The target is the exodeoxyribonuclease 7 small subunit from Clostridia.

Target sequence: MPEFSYEKSIKRLEEIISRLEQGDIELEEAVNLFDEGTKLAVSCRKSLEEAKQKITLLKNAGSAESN

Starting binder: NDEDDDDDEEEEIFEELIEKLEEELEEILKRLGKLMIRVLKKAAEKNEEARKKGRILPYKGDHPEDLDDIIEALLKVRKILKELLIFIKLIKNQ

Here is the predicted structure of the unmutated complex.
Amino acid sequence: MPEFSYEKSIKRLEEIISRLEQGDIELEEAVNLFDEGTKLAVSCRKSLEEAKQKITLLKNAGSAESN
Amino acid sequence: NDEDDDDDEEEEIFEELIEKLEEELEEILKRLGKLMIRVLKKAAEKNEEARKKGRILPYKGDHPEDLDDIIEALLKVRKILKELLIFIKLIKNQ
Repeated sequence: MPEFSYEKSIKRLEEIISRLEQGDIELEEAVNLFDEGTKLAVSCRKSLEEAKQKITLLKNAGSAESN
Repeated sequence: NDEDDDDDEEEEIFEELIEKLEEELEEILKRLGKLMIRVLKKAAEKNEEARKKGRILPYKGDHPEDLDDIIEALLKVRKILKELLIFIKLIKNQ
């Protein structure tokens, strides 16, 4: 059961960037790294959106408890 | 008495954390996008079809500033690069 980790994803993105910055990379390897990086980007964005939604729910729950 | 309940201090702290994480992700993804464009431009020096695809790419630094816009641009560049790789492999097999 893979578990998404924002921290691991950011570390992997930094590794991908570092590899690409070396500049001595074949096109196929670069495209594969970009593919992985974009998948990570989508997952990270989704995680941040979920966190924002949770904050919104907390704001609404606070209002509801005041009756 | 409609002053803000509990001052929302805890929610403000979480919101600031989320904004910080969004800024961090934006910077990382902008770097990734620049690298993707550099790879495409380098391929364009060697291949006229890649040069055409590089000109069609809408990324000029004008400005996906939103995470959604940045990610959309990254996905478009990824598609272009994958298509270019397939095309280059087909040419080499001739």

All structures and binding effects below are computed predictions, not measurements.

## Mutant 1: R31V

Binder R31, on helix 1, lies against target I17 and forms a salt bridge with E21. Modeling suggests that, upon R31V, the binder loses much of its affinity. No reliable pose emerges, perhaps because valine has neither the reach nor the charge to engage E21. The starting binder remains the parent sequence, the best design so far.

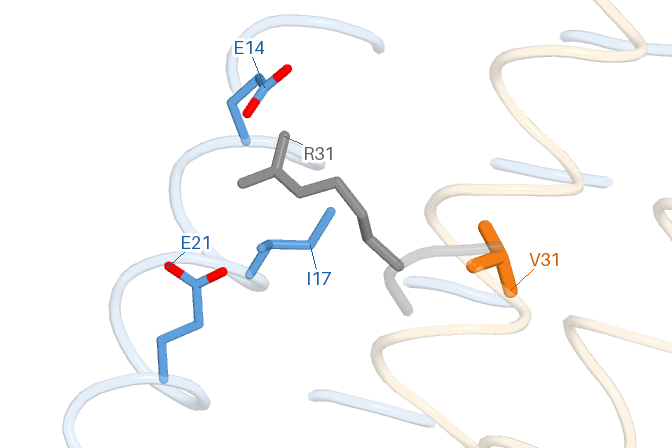
R31V overlaid on the earlier pose near target E14, I17 and E21, with the old side chain gray, the new one orange and target residues blue. Only one of the repeated predictions is pictured each time, with dashes for its possible hydrogen bonds; the text counts only contacts that most of the models share.

## Mutant 2: M36D/K89Y

Binder M36 touches target F34, while K89, on helix 2, pairs with target E28. Against the parent sequence, M36D/K89Y is predicted to bind more weakly. The pose changes and neither new residue holds a contact. Either a charge beside F34 or the lost salt bridge could be responsible.

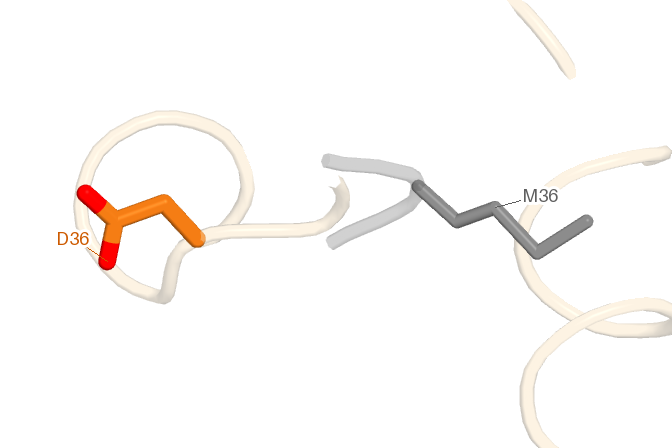
M36D, with the old binder overlaid on the new pose.

## Mutant 3: L29F

Binder L29 rests against target L13 and A41. If L29F goes ahead, the parent sequence is expected to be by far the better binder. The mutant finds no dependable pose, possibly because the rigid ring crowds a space that suits leucine.

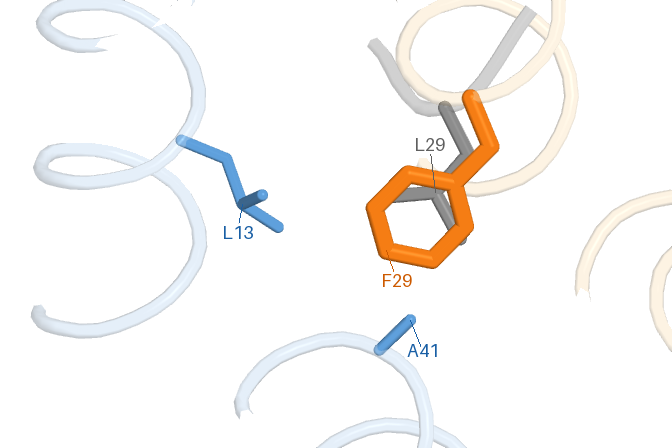
L29F near target L13 and A41.

## Mutant 4: L85R

Binder L85 contacts target L27 and E28. After L85R, the binder shows a predicted loss in affinity. Arginine instead touches target V31 and hydrogen-bonds to N32, which apparently does not repay the lost leucine packing.

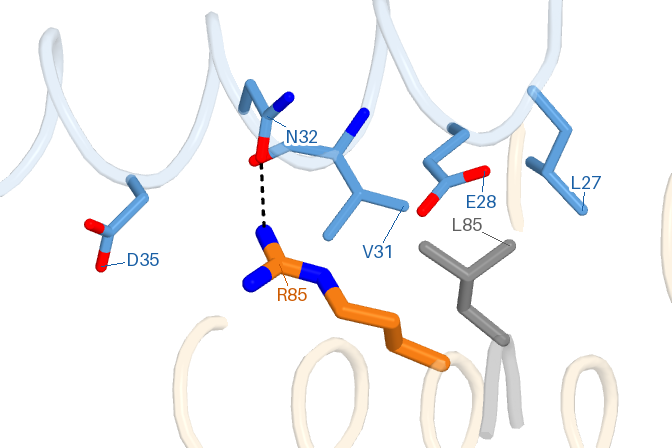
L85R near target L27, E28, V31, N32 and D35.

## Mutant 5: I18Q

Binder I18 lies against target A51 and K52. With I18Q, the modeled grip on the target is far worse. No confident placement is found, suggesting that a polar amide is a poor substitute for hydrocarbon here.

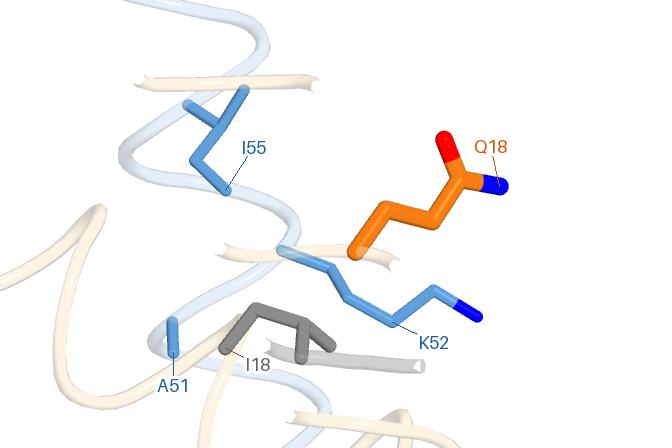
I18Q overlaid on the earlier pose near target A51, K52 and I55.

## Mutant 6: R78N

Binder R78 touches target T38 and forms a salt bridge with D35. In the prediction, R78N seems to bind more strongly than the parent sequence, and it takes over that role. N78 has no lasting contact, and binder E11 leaves target K59, so these contacts do not explain the gain. Removing arginine may let helix 2 settle differently.

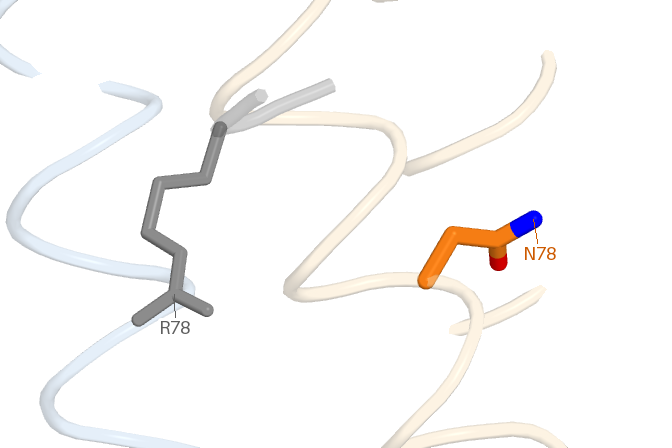
R78N, with the old binder overlaid on the new pose.

## Mutant 7: I28Q

Binder I28 packs against target I10 and L13. Modeling suggests that I28Q costs the binder affinity. Glutamine makes no stable contact and the pose shifts, as might be expected when a polar group faces aliphatic side chains.

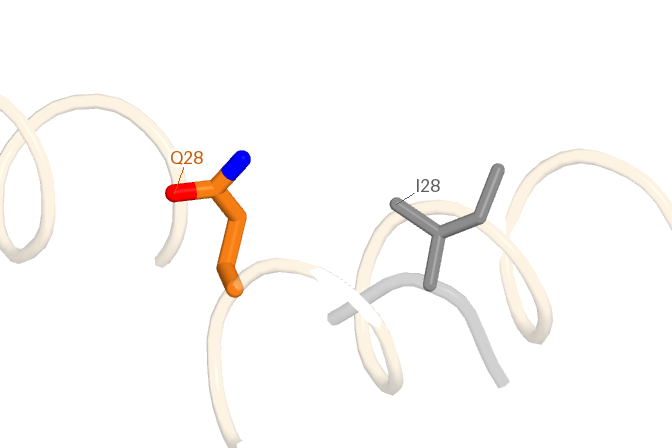
I28Q, with the old binder overlaid on the new pose.

## Mutant 8: R31H

Binder R31 now bridges target E14 and E21 while touching I17. Set against the parent sequence, R31H is computed to bind more weakly. Histidine keeps I17 and hydrogen-bonds to E21, and binder E11 regains target K59, but the salt bridges vanish. As with valine, the position seems to miss a long, positive side chain.

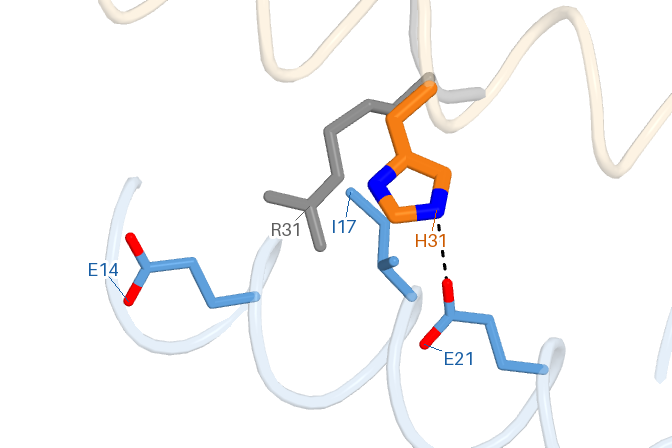
R31H near target E14, I17 and E21.

## Mutant 9: R38K/I91E

Binder R38 grazes target E21; binder I91 touches target R45 and E49, with a backbone hydrogen bond to K52. If R38K/I91E goes ahead, predicted binding roughly matches the parent sequence, which is kept. Neither new residue holds a contact, binder A43 leaves target L27, and binder E11 meets target K59. The lost contacts may be minor, or offset by the gain.

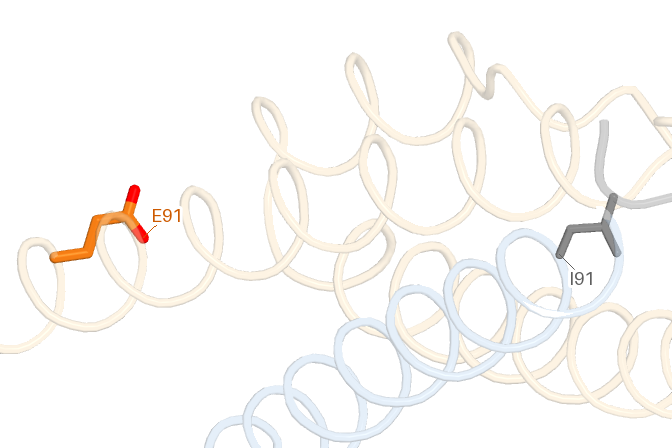
I91E, with the old binder overlaid on the new pose.

## Mutant 10: L74A/F87Y

On helix 2, binder L74 contacts target V31, and F87 contacts target R45. After L74A/F87Y, predicted affinity falls. A74 only brushes target T38 and Y87 has no consistent partner. Lost packing is the likely cause, though it cannot be assigned to one swap.

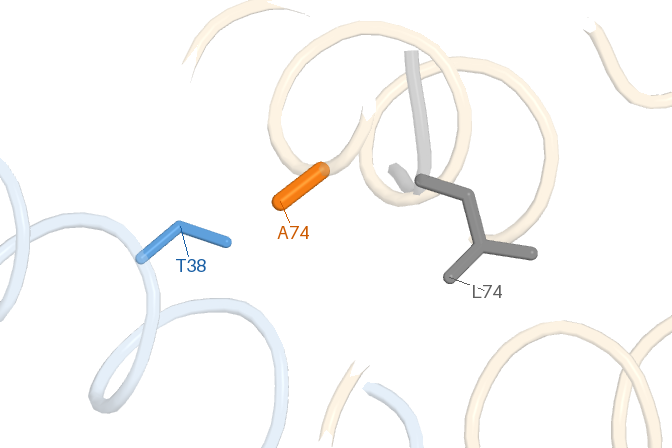
L74A near target T38, with the old binder overlaid on the new pose.

## Mutant 11: A73R

Binder A73 scarcely reaches target V31. With A73R, the binder is predicted to grip better, and this becomes the parent sequence. Arginine packs against V31, probably using its long hydrocarbon stem, and its positive charge should suit this acidic stretch of the target.

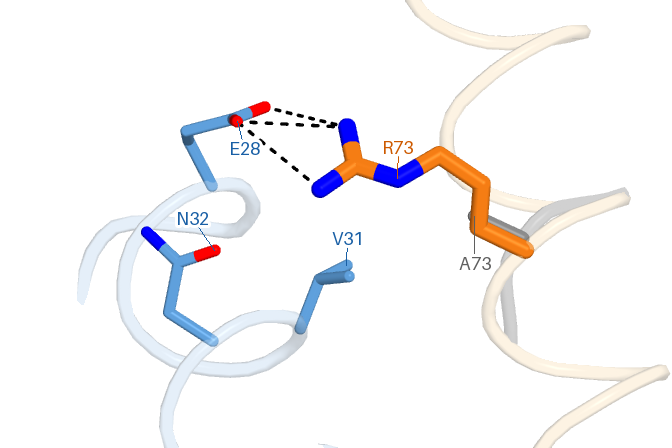
A73R near target E28, V31 and N32.

## Mutant 12: L35V/I70Y

Binder L35 sits among target I17, L20, E21 and F34, while binder I70 touches target L27 and V31. L35V/I70Y appears, by computation, to bind less strongly than the parent sequence. Y70 adds target E28, but both V35 and binder I28 lose target I17. Valine may be too short, although tyrosine's bulk could also contribute.

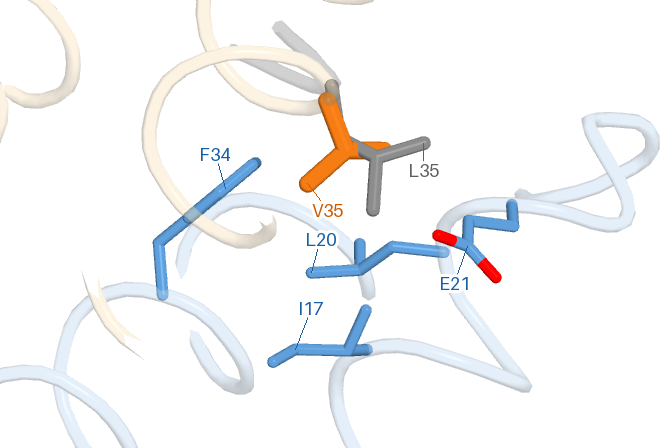
L35V near target I17, L20, E21 and F34.

## Mutant 13: I28P

Binder I28 spans target I10, L13 and I17. Modeling suggests that the binder loses affinity upon I28P. Proline retains only L13, and new contacts elsewhere, including binder L25 with target I10, do not compensate. Like glutamine, it probably covers this hydrophobic patch poorly, and it may also distort helix 1.

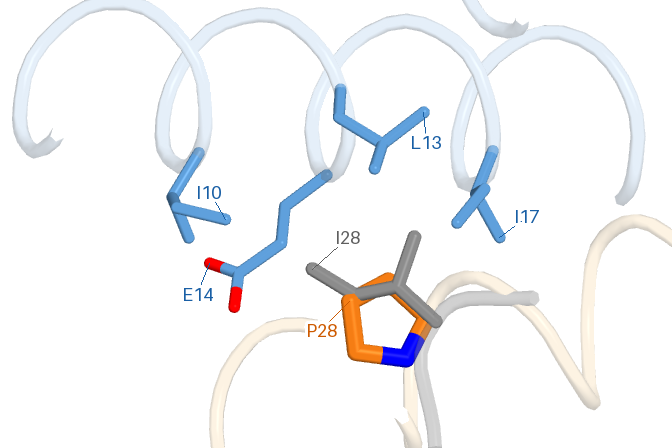
I28P near target I10, L13, E14 and I17.

## Mutant 14: I18V/M36L

Binder I18 touches target A51, K52 and I55, and binder M36 touches target F34. Compared with the parent sequence, I18V/M36L is predicted to bind tighter, so both swaps carry forward. V18 keeps only I55, and L36 stays on F34. Binder R73 gains a hydrogen bond to target N32 and a salt bridge to D35, while binder I80 reaches target T38. The swaps preserve hydrophobicity and may help helix 2 seat, but their contributions cannot be separated.

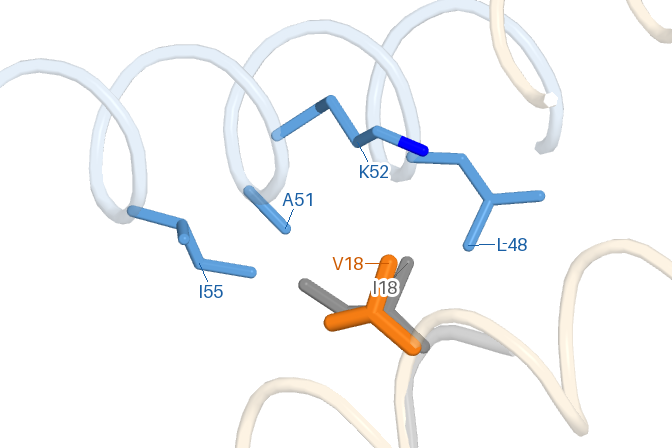
I18V near target L48, A51, K52 and I55.

## Mutant 15: K42E

Binder K42 skims target G23, in a loop. If K42E goes ahead, the parent sequence is expected to be about matched, and it stays. E42 touches target L27, and binder V18 picks up target K52. Charge seems to matter little at this edge.

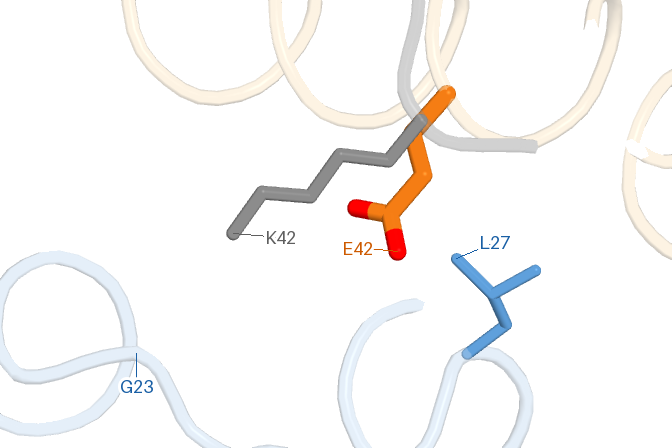
K42E near target G23 and L27.

## Mutant 16: E22K

Binder E22 rests on target L48 and forms a salt bridge with K52. After E22K, the binder shows lower predicted affinity. Lysine merely brushes target Y6 and L48, and binder F87 loses target E49. This charge reversal likely turns attraction to K52 into repulsion.

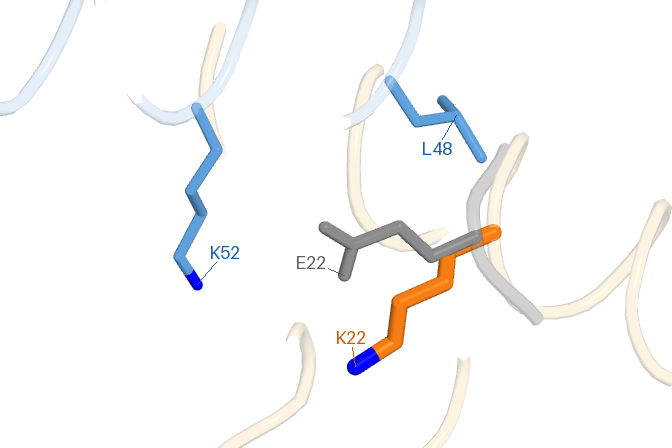
E22K near target L48 and K52.

## Mutant 17: D68N

Binder D68, paired with target R45 in the starting design, no longer has a regular partner. With D68N, the modeled grip is about the same, and the swap is not kept. Asparagine is equally unengaged, which probably explains the indifference.

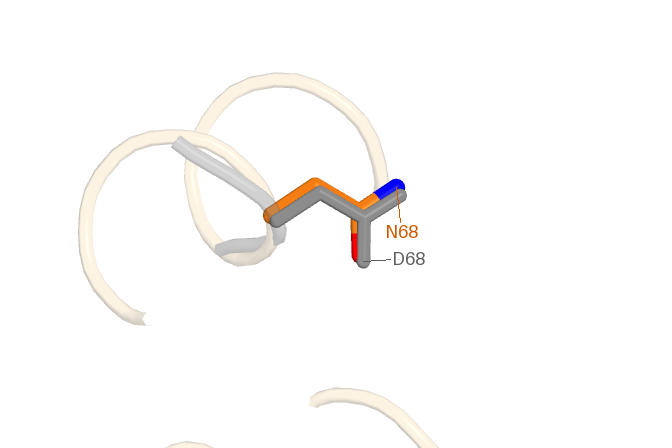
D68N on the binder.

## Mutant 18: L36G/K42E

Binder L36 packs against target F34, and binder K42 skims target G23. L36G/K42E seems, in the model, to bind less strongly than the parent sequence. G36 hardly meets F34, and E42 makes no steady contact. Because K42E alone is about neutral, glycine is the likely cause: it removes packing and favors helix less.

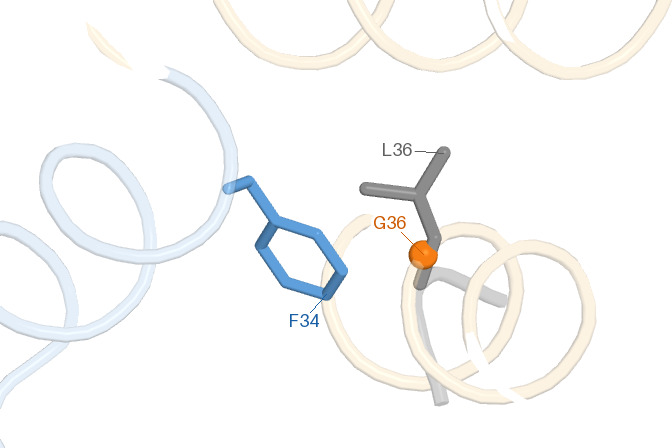
L36G near target F34.

## Mutant 19: V39I/A43L

Binder V39 contacts target F34, and binder A43 contacts target L27. Modeling suggests that V39I/A43L brings a large loss of affinity. Both keep their partners, but binder L25 loses target R45, and binder R73 loses its salt bridge to target E28. Extra bulk at either position may push the helices out of place.

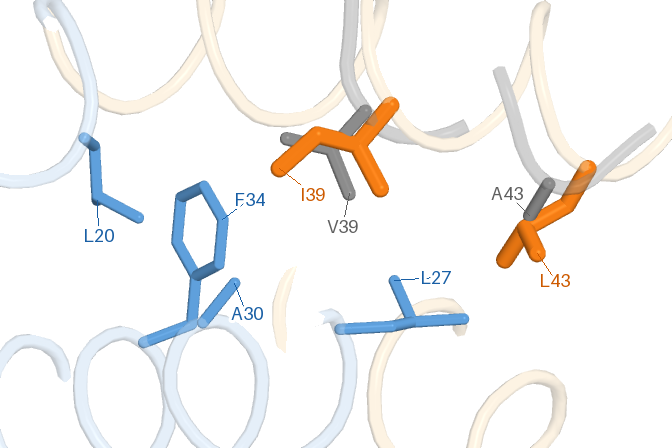
V39I/A43L near target L20, L27, A30 and F34.

## The final design

The best design is mutant 14, carrying I18V/M36L/A73R/R78N. It has a confidently modeled interface and is predicted to bind far better than the starting binder.

Final sequence: NDEDDDDDEEEEIFEELVEKLEEELEEILKRLGKLLIRVLKKAAEKNEEARKKGRILPYKGDHPEDLDDIIERLLKVNKILKELLIFIKLIKNQ

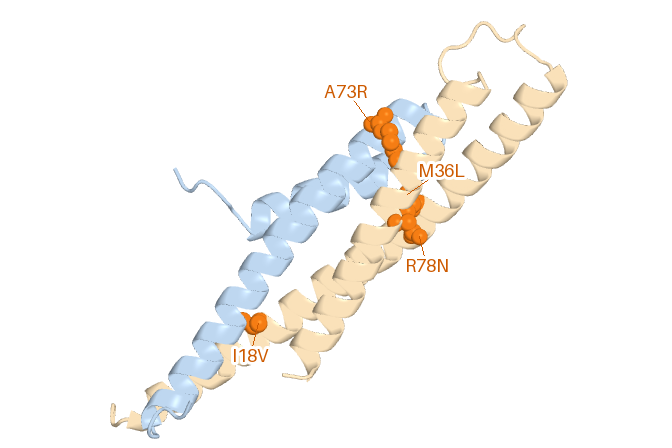
The final complex, with the target pale blue, the binder pale orange and side chains that differ from the start as orange spheres.

The predictions favor a hydrophobic stripe along binder helix 1: V18 on target I55, L21 and L25 on L48, I28 on I10, L13 and I17, and L32, L35, L36 and V39 around F34. Helix 2 adds I70 and L74 on target V31, then V77, I80, L81 and L84 along F34 to R45. Many of these positions are untested individually.

They also favor complementary charges: binder E22 facing target K52, arginine at 31 facing E21, and arginine at 73 reaching across V31 to E28, N32 and D35. Binder position 78 does better with asparagine than arginine, while 42 and 68 tolerate the charge changes tried.

They disfavor glutamine at binder positions 18 and 28, proline at 28, phenylalanine at 29, loss of the side chain at 36, lysine at 22, shorter uncharged residues at 31, and enlarging 39 and 43 together.